The target is a DUF732 domain-containing protein from Epidermidibacterium keratini.

Target sequence: MKKFAAAALVVAPMMLLAGCSKPSQDELHKSLVDDAEAQGAPPEVATAFADCAAPKLYEELSASSLNTIVENGLGPDTKVSEDDKKAGDKIVADCVTEAGG

Starting minibinder sequence: NNGSLFSFKTLIAIATNRFEIRKLLRRVEESGDPRARRLRERFAEIDREVEAKFREFEERGVDPEEAAAFFRRMYRDLIEELEEALQ

In silico complex, binder last:
């Protein structure tokens, strides 16, 4: 059974599988700023939104959902799980409201 | 599958107009213009109406682009009056 160098790699693949890579917080922050500016937010609003939302989304959403948000942006085409959609919607709404003062 | 993620446009429209009004209103207040108190009270009134209308639109599933346009209009007259006060 030792034709599997993969047996030694099982731990490494399990680490990769278990650690489906989240984007960095900086990548998420930049993506959120870009999304808000694309909707017409001035830089002050976009930055305040991202400062609020990035750490909260990073903690609460799955890596899959975070990567989808970074790749596709926030919008109707952004497909995330039902649970992550619910959590993300609340965070986004709360943080946009805060950004506007 | 639809959720508030697609309503981001509407939320940003509200936040952007609130930010602009707050900035203009601060300048009118700093200028000593006697209209400042009335305009701040009008801002608070419009905000309550926007909040109520946002909840209604959310329940009805109003298209985010239409909702955003509606809220921009709700703030428009106040922004214009503030800009005139700063001439």
């Amino acid at each position: 059974m030792k034709k599997f160098a993969a047996a030694a790699l099982v731990v490494a693949p399990m680490m990769l599988l278990a650690g489906c890579s989240k984007p960095s917080q900086d990548e998420l922050h930049k993506s959120l700023v870009d999304d808000a500016e694309a909707q017409g937010a001035p830089p002050e609003v976009a930055t305040a939104f991202a400062d609020c939302a990035a750490p909260k989304l990073y903690e609460e959403l799955s890596a899959s959902s975070l990567n989808t948000i970074v790749e596709n942006g926030l919008g109707p085409d952004t497909k995330v799980s039902e649970d992550d959609k619910k959590a993300g919607d609340k965070i986004v709404a709360d943080c946009v409201t805060e950004a506007g003062g | 599958n639809n959720g508030s993620l697609f309503s981001f446009k509407t939320l940003i429209a509200i936040a952007t107009n609130r930010f602009e009004i707050r900035k203009l209103l601060r300048r009118v207040e700093e200028s000593g213009d006697p209209r400042a108190r009335r305009l701040r009270e009008r801002f608070a009134e419009i905000d309550r109406e926007v909040e109520a209308k946002f909840r209604e639109f959310e329940e009805r599933g109003v298209d985010p682009e239409e909702a955003a346009a509606f809220f921009r209009r709700m703030y428009r007259d106040l922004i214009e009056e503030l800009e005139e006060a700063l001439q």

All structures and binding outcomes here are computational predictions, and none has been measured.

The first mutant combines S4A, F6D and A36L and is superior to the starting design by the score. In the binder's N-terminal loop, A4 keeps the backbone hydrogen bond and packing with target D89 and adds contacts with V92 and A93, nonpolar neighbors suited to a methyl group. In helix 1, position 6 trades packing on target P76 for a salt bridge with K85. Binder residue 36, in helix 2, has no steady target contact before or after. No mutation can be credited alone, and all three carry forward as the parent, the best design so far.

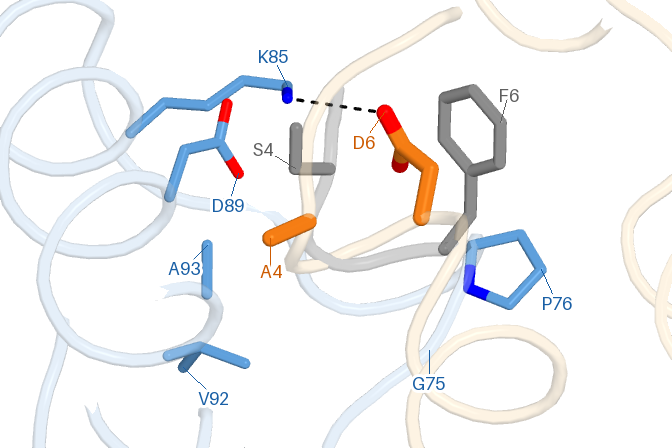
S4A and F6D near target K85, D89, V92 and A93, with old side chains gray, new ones orange and target residues blue. Each close-up shows one of several predicted models, with close polar atoms joined by dashes; only those that persist from model to model count as bonds in the text.

With T16S, the score is about level with the parent's. Threonine in helix 1 rests on target P42, whereas serine, one methyl group smaller, only grazes G40, A41, P42 and V45. That packing seems to contribute little, and the parent stays.

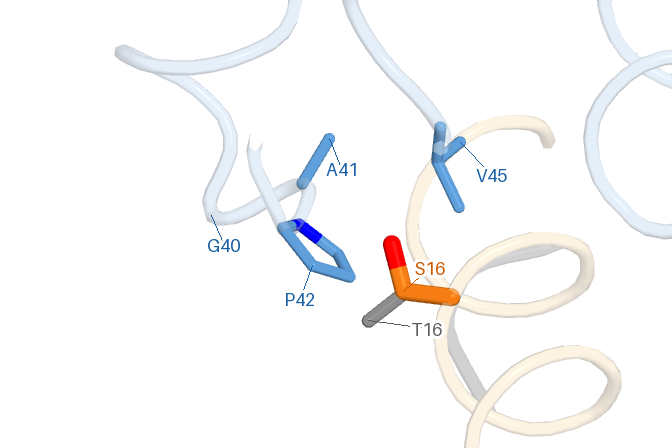
T16S beside target G40, A41, P42 and V45.

A mutant carrying A4S, D6G and I12V is inferior by the score. S4 loses the hydrogen bond to target D89, and G6 cannot form the salt bridge with K85. In helix 1, the shorter V12 still touches target Q39 and A41 but no longer reaches A36 or V96. Any of these losses could be responsible.

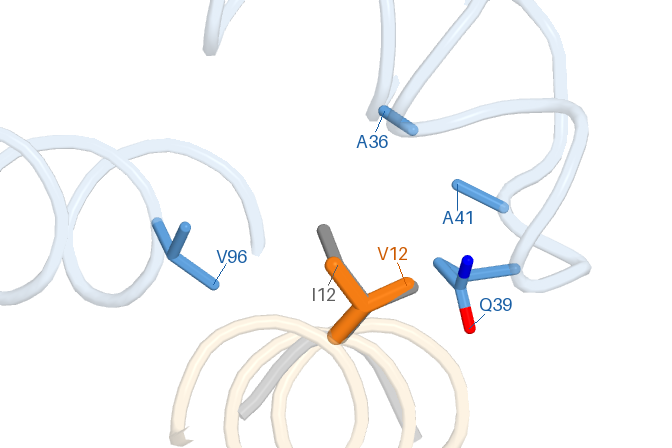
I12V among target A36, Q39, A41 and V96.

Together, L5Y, R18E and R22M give an inferior score. In the loop, Y5 adds packing on target L74 but loses leucine's backbone hydrogen bond with G75, and binder A4 loses its bond to D89. Farther along helix 1, E18 gives up arginine's hydrogen bond to the backbone of target G101, while M22 still lies against G101. Both ends of the interface lose hydrogen bonds, so the cause is unresolved.

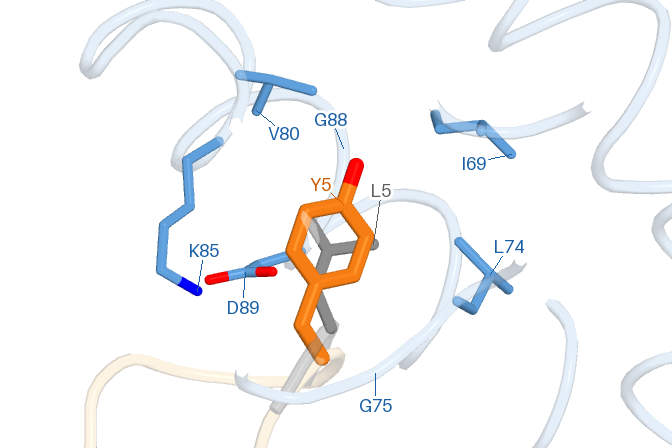
L5Y near target L74, G75, K85, G88 and D89.

The combination A4L, I12L and A15V is far inferior to the parent. L4 leaves target D89, V92 and A93 for I69, L74 and G88, making backbone hydrogen bonds with G75 and T78. Binder L5 loses its own bond with G75 and D6 loses its salt bridge, which suggests that the loop has shifted. In helix 1, L12 loses target A41, while V15 presses on V96 and G100, which alanine only brushed. The added contacts evidently do not compensate.

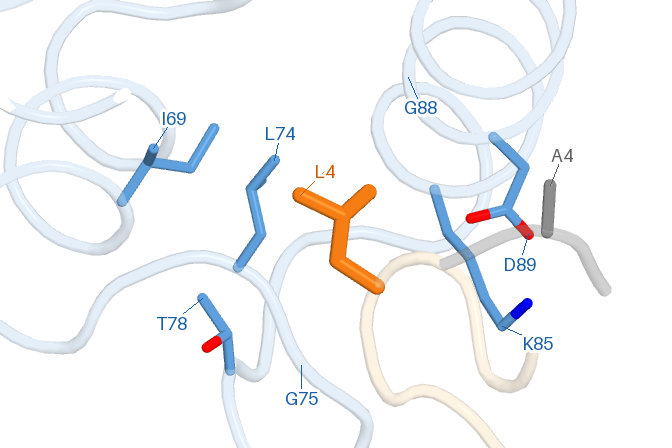
A4L near target I69, L74, G75, T78 and G88, with the old binder superimposed on the new pose.

R22N leaves the score essentially unchanged. Arginine lies against target G101, whereas the shorter asparagine hydrogen-bonds to the backbone of G100, and binder F19 gains a backbone bond there too. The two arrangements appear interchangeable, and the parent keeps R22.

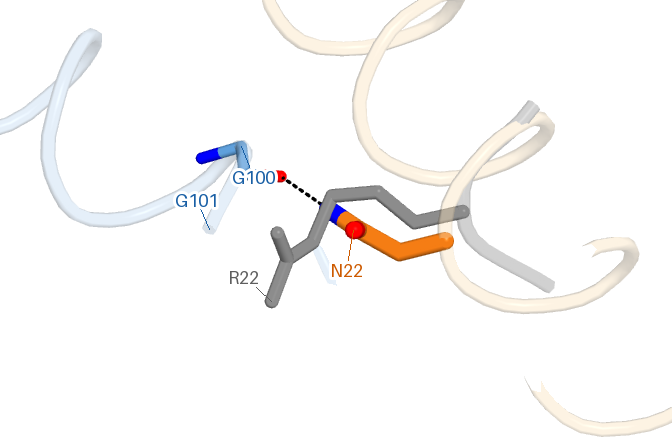
R22N beside target G100 and G101.

Introducing A4G, D6N and R18P produces a far inferior mutant. Lacking a methyl group, G4 only skims target D89, V92 and A93. Neutral N6 touches target P76 but has no salt bridge with K85, and P18 loses the hydrogen bond to G101. Proline also lacks the amide hydrogen that a helix relies on, so it may disturb helix 1.

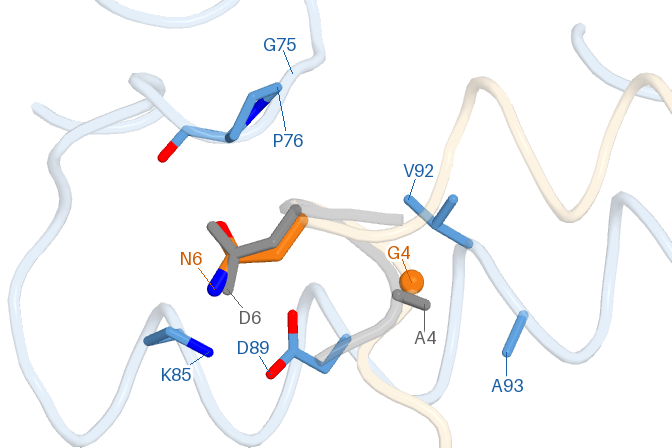
A4G and D6N near target P76, K85, D89, V92 and A93.

The score for A4Q, D6Y and A15E is far inferior to the parent's. Neither Q4 nor Y6 holds a steady target contact, so the links they made to D89 and K85 as alanine and aspartate are gone. Binder L5 also loses its bond with target G75. E15 reaches target V96, T97 and G100, but places a charge against a largely nonpolar patch, which may add to the cost.

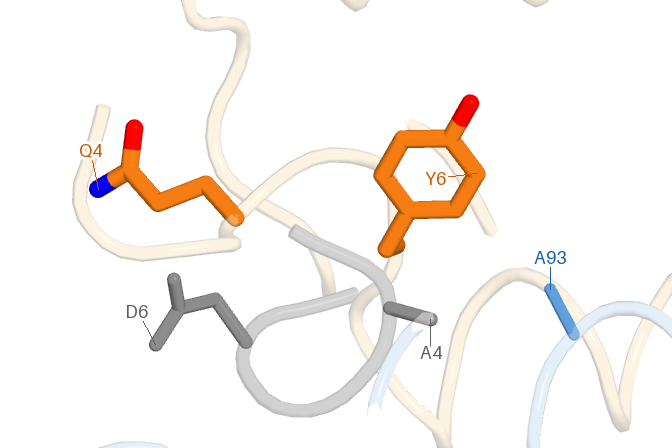
A4Q and D6Y with target A93, the old binder overlaid on the new pose.

On its own, F19I is inferior by the score. The phenylalanine in helix 1 covers target P42, E44 and V45. Isoleucine keeps V45 but exchanges the other two for A99 and G100. Even a new salt bridge from binder K23 to target E44 does not offset the change, suggesting that a broad ring suits this surface better than a branched aliphatic group.

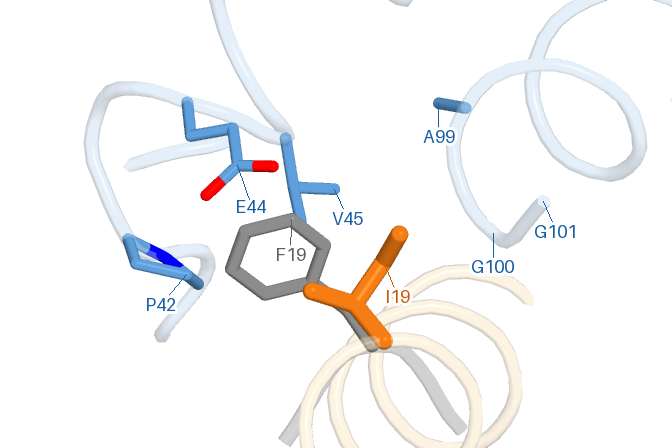
F19I among target P42, E44, V45, A99 and G100.

F19W, at the same position, is comparable to the parent. Tryptophan covers the same target residues, P42, E44 and V45. This fits a preference for an aromatic face, with no apparent reward for extra size, and F19 is retained.

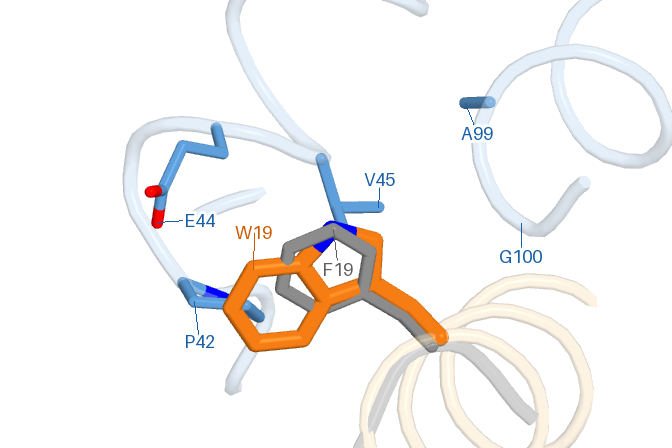
F19W against target P42, E44 and V45.

The single mutation L5I is superior by the score. Isoleucine preserves the loop's backbone hydrogen bonds with target G75 and D89 and its packing on G88 and D89, while exchanging K85 for L74 and T78. Binder D6 also gains contact with target P76. Branching closer to the backbone probably fits better against the target loop that holds these new partners. This mutant becomes the parent.

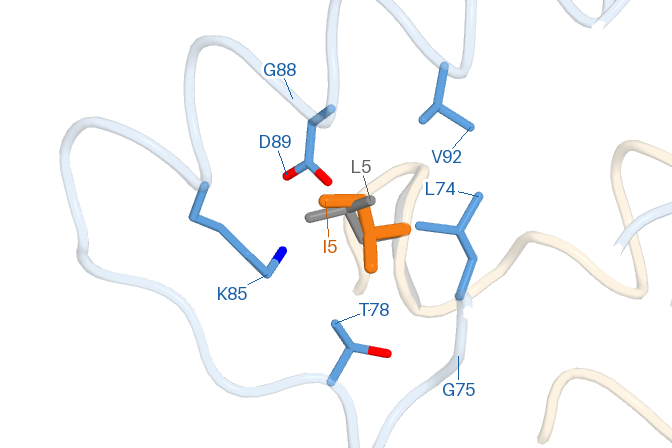
L5I among target L74, G75, T78, K85, G88 and D89.

F8W proves inferior to the new parent. In helix 1, F8 sits in a largely hydrophobic pocket formed by target D35, A36, Q39, F49, L74, V92 and V96. Tryptophan keeps these contacts and adds a hydrogen bond to D35, but binder I12 loses contact with target V96. The larger ring may crowd the pocket and lift its neighbor away.

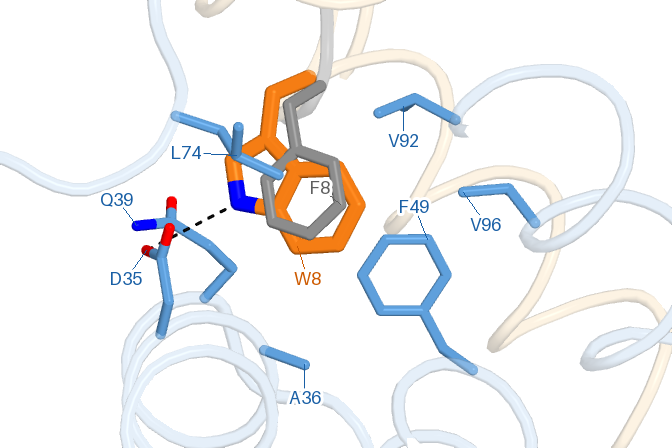
F8W among target D35, A36, Q39, F49, L74, V92 and V96.

With I5V, F8I and R18F, the mutant is far inferior. Its placement on the target is too uncertain for new contacts to be read. The mutations shorten the loop's hydrophobic side chain, take the ring out of the pocket and remove the group that bonds to target G101, but their effects cannot be separated.

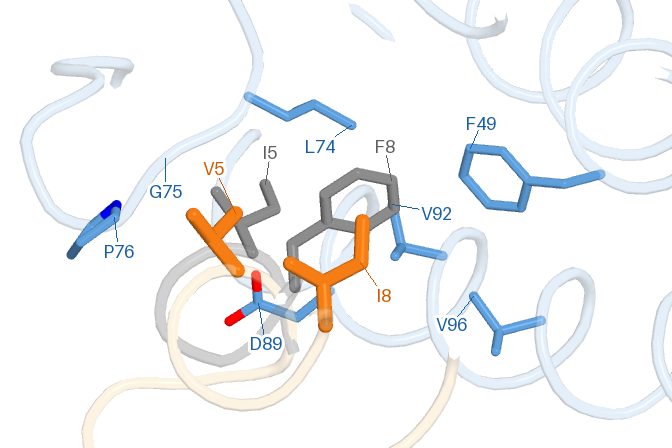
F8I and I5V near target F49, L74, G75, D89, V92 and V96.

Combining K9F, I12L and A15L in helix 1 also yields a far inferior score. In the parent, K9 touches target Q39, I12 spans A36, Q39, A41 and V96, and A15 lies just short of the target surface. The mutant has no reliably predicted binding mode, so crowding by the larger side chains is only a conjecture.

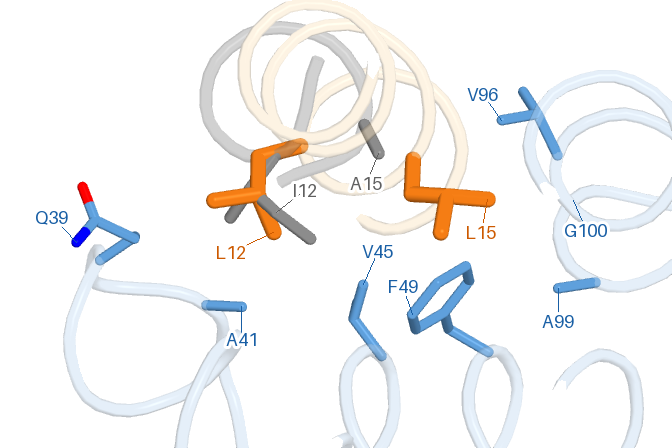
I12L and A15L near target Q39, A41, V45, V96 and A99.

A4S, I5V and K9D make a mutant far inferior to the parent. S4 retains only packing on target D89. V5 touches target L74 and G75 but loses both of isoleucine's backbone hydrogen bonds, and the short D9 hardly reaches Q39. A loosened loop is a plausible cause, although the charge reversal at position 9 may contribute.

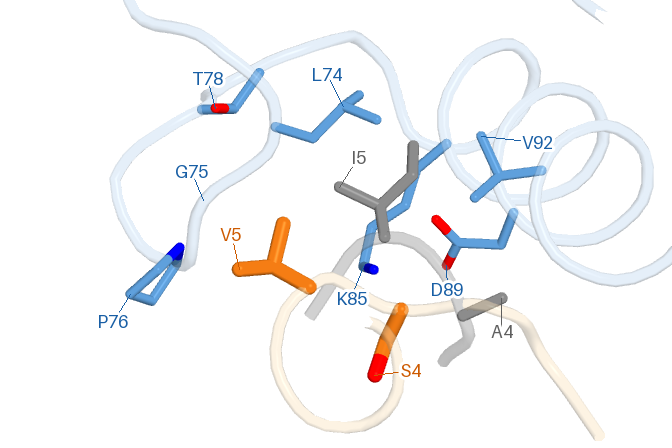
I5V and A4S near target L74, G75, T78, D89 and V92.

A4V alone is inferior by the score. Valine loses alanine's hydrogen bond to target D89 and its packing on V92 and A93, making only glancing contact with K85 and D89. Binder I5 in turn loses target G75, T78 and G88. Two extra methyl groups seem enough to unseat the loop. Binder L11 regains a contact with target A93 that the starting design had, as it does in several other inferior mutants, so an added contact need not signal improvement.

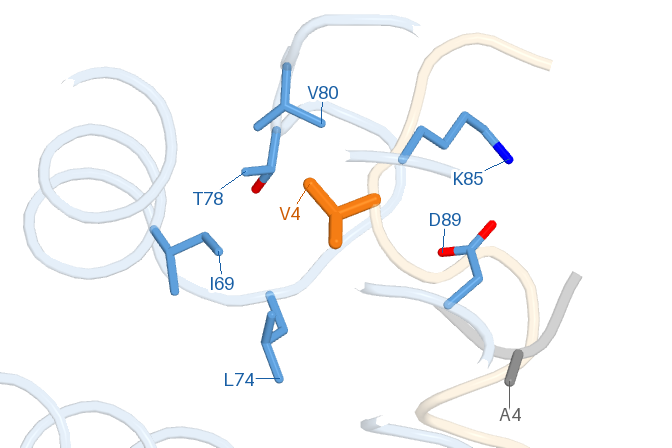
A4V near target L74, T78, K85 and D89, with the old binder superimposed on the new pose.

For K9I, the score is about the same as the parent's. Both side chains lie against target Q39, suggesting that this contact needs some carbon bulk but no positive charge. The parent keeps K9.

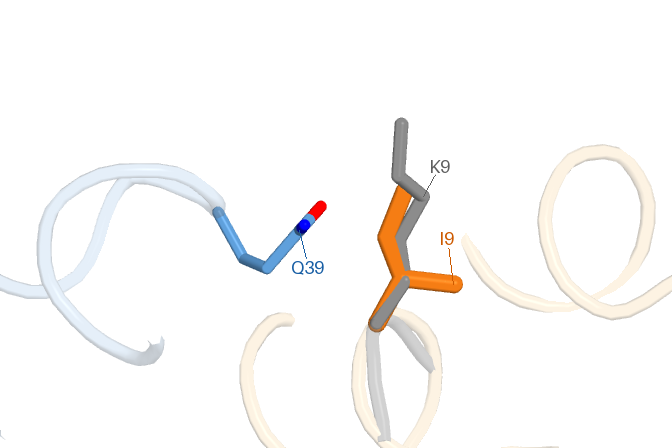
K9I beside target Q39.

The mutant with D6L, F8Y and R22N is far inferior. L6 loses target P76 and the K85 salt bridge, and binder A4 loses its hold on target D89 and V92. Y8 stays in the pocket and hydrogen-bonds to the backbone of target A36, while N22 only brushes G100 and G101. Because R22N made little difference in the earlier parent, the other two mutations are the likelier causes.

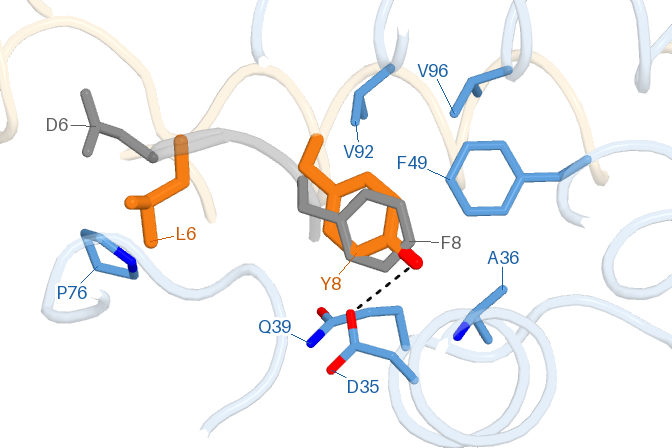
F8Y and D6L near target D35, A36, Q39, F49, P76 and V96.

The best design overall carries S4A, L5I, F6D and A36L. It is far superior to the starting design by the score, and its interface is predicted with confidence.

Final sequence: NNGAIDSFKTLIAIATNRFEIRKLLRRVEESGDPRLRRLRERFAEIDREVEAKFREFEERGVDPEEAAAFFRRMYRDLIEELEEALQ

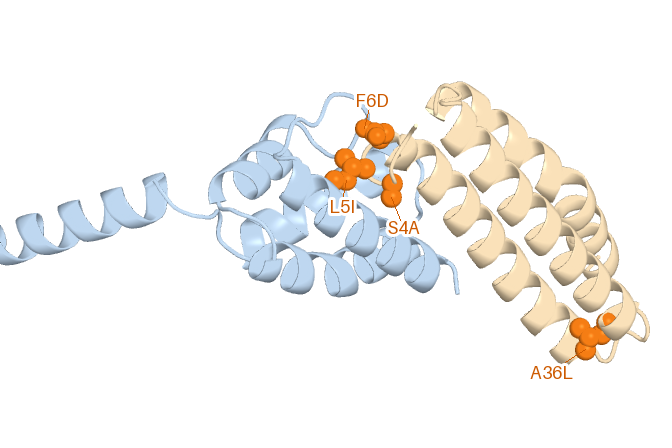
The final complex, with the target pale blue, the binder pale orange and side chains that differ from the start shown as orange spheres.

For this target, the predictions favor a closely seated loop followed by a helix with a hydrophobic face. In the loop, they favor a small alanine at binder position 4, against target D89, V92 and A93, and isoleucine at 5, against L74, T78 and G88, with backbone hydrogen bonds to G75 and D89 intact. Aspartate at 6 pairs with target K85, although its contribution is never isolated.

Along the helix, they favor phenylalanine at 8 in the pocket around target F49, L74, V92 and V96, and an aromatic ring at 19 over P42, E44 and V45. Binder I12, A15 and R18 are reasonable to keep, though the evidence comes only from combined mutations. Positions 9, 16 and 22 tolerate isoleucine, serine and asparagine, respectively. The predictions disfavor added bulk at 4 or 8, loss of the ring at 19, and new contacts that come at the expense of the loop's backbone hydrogen bonds.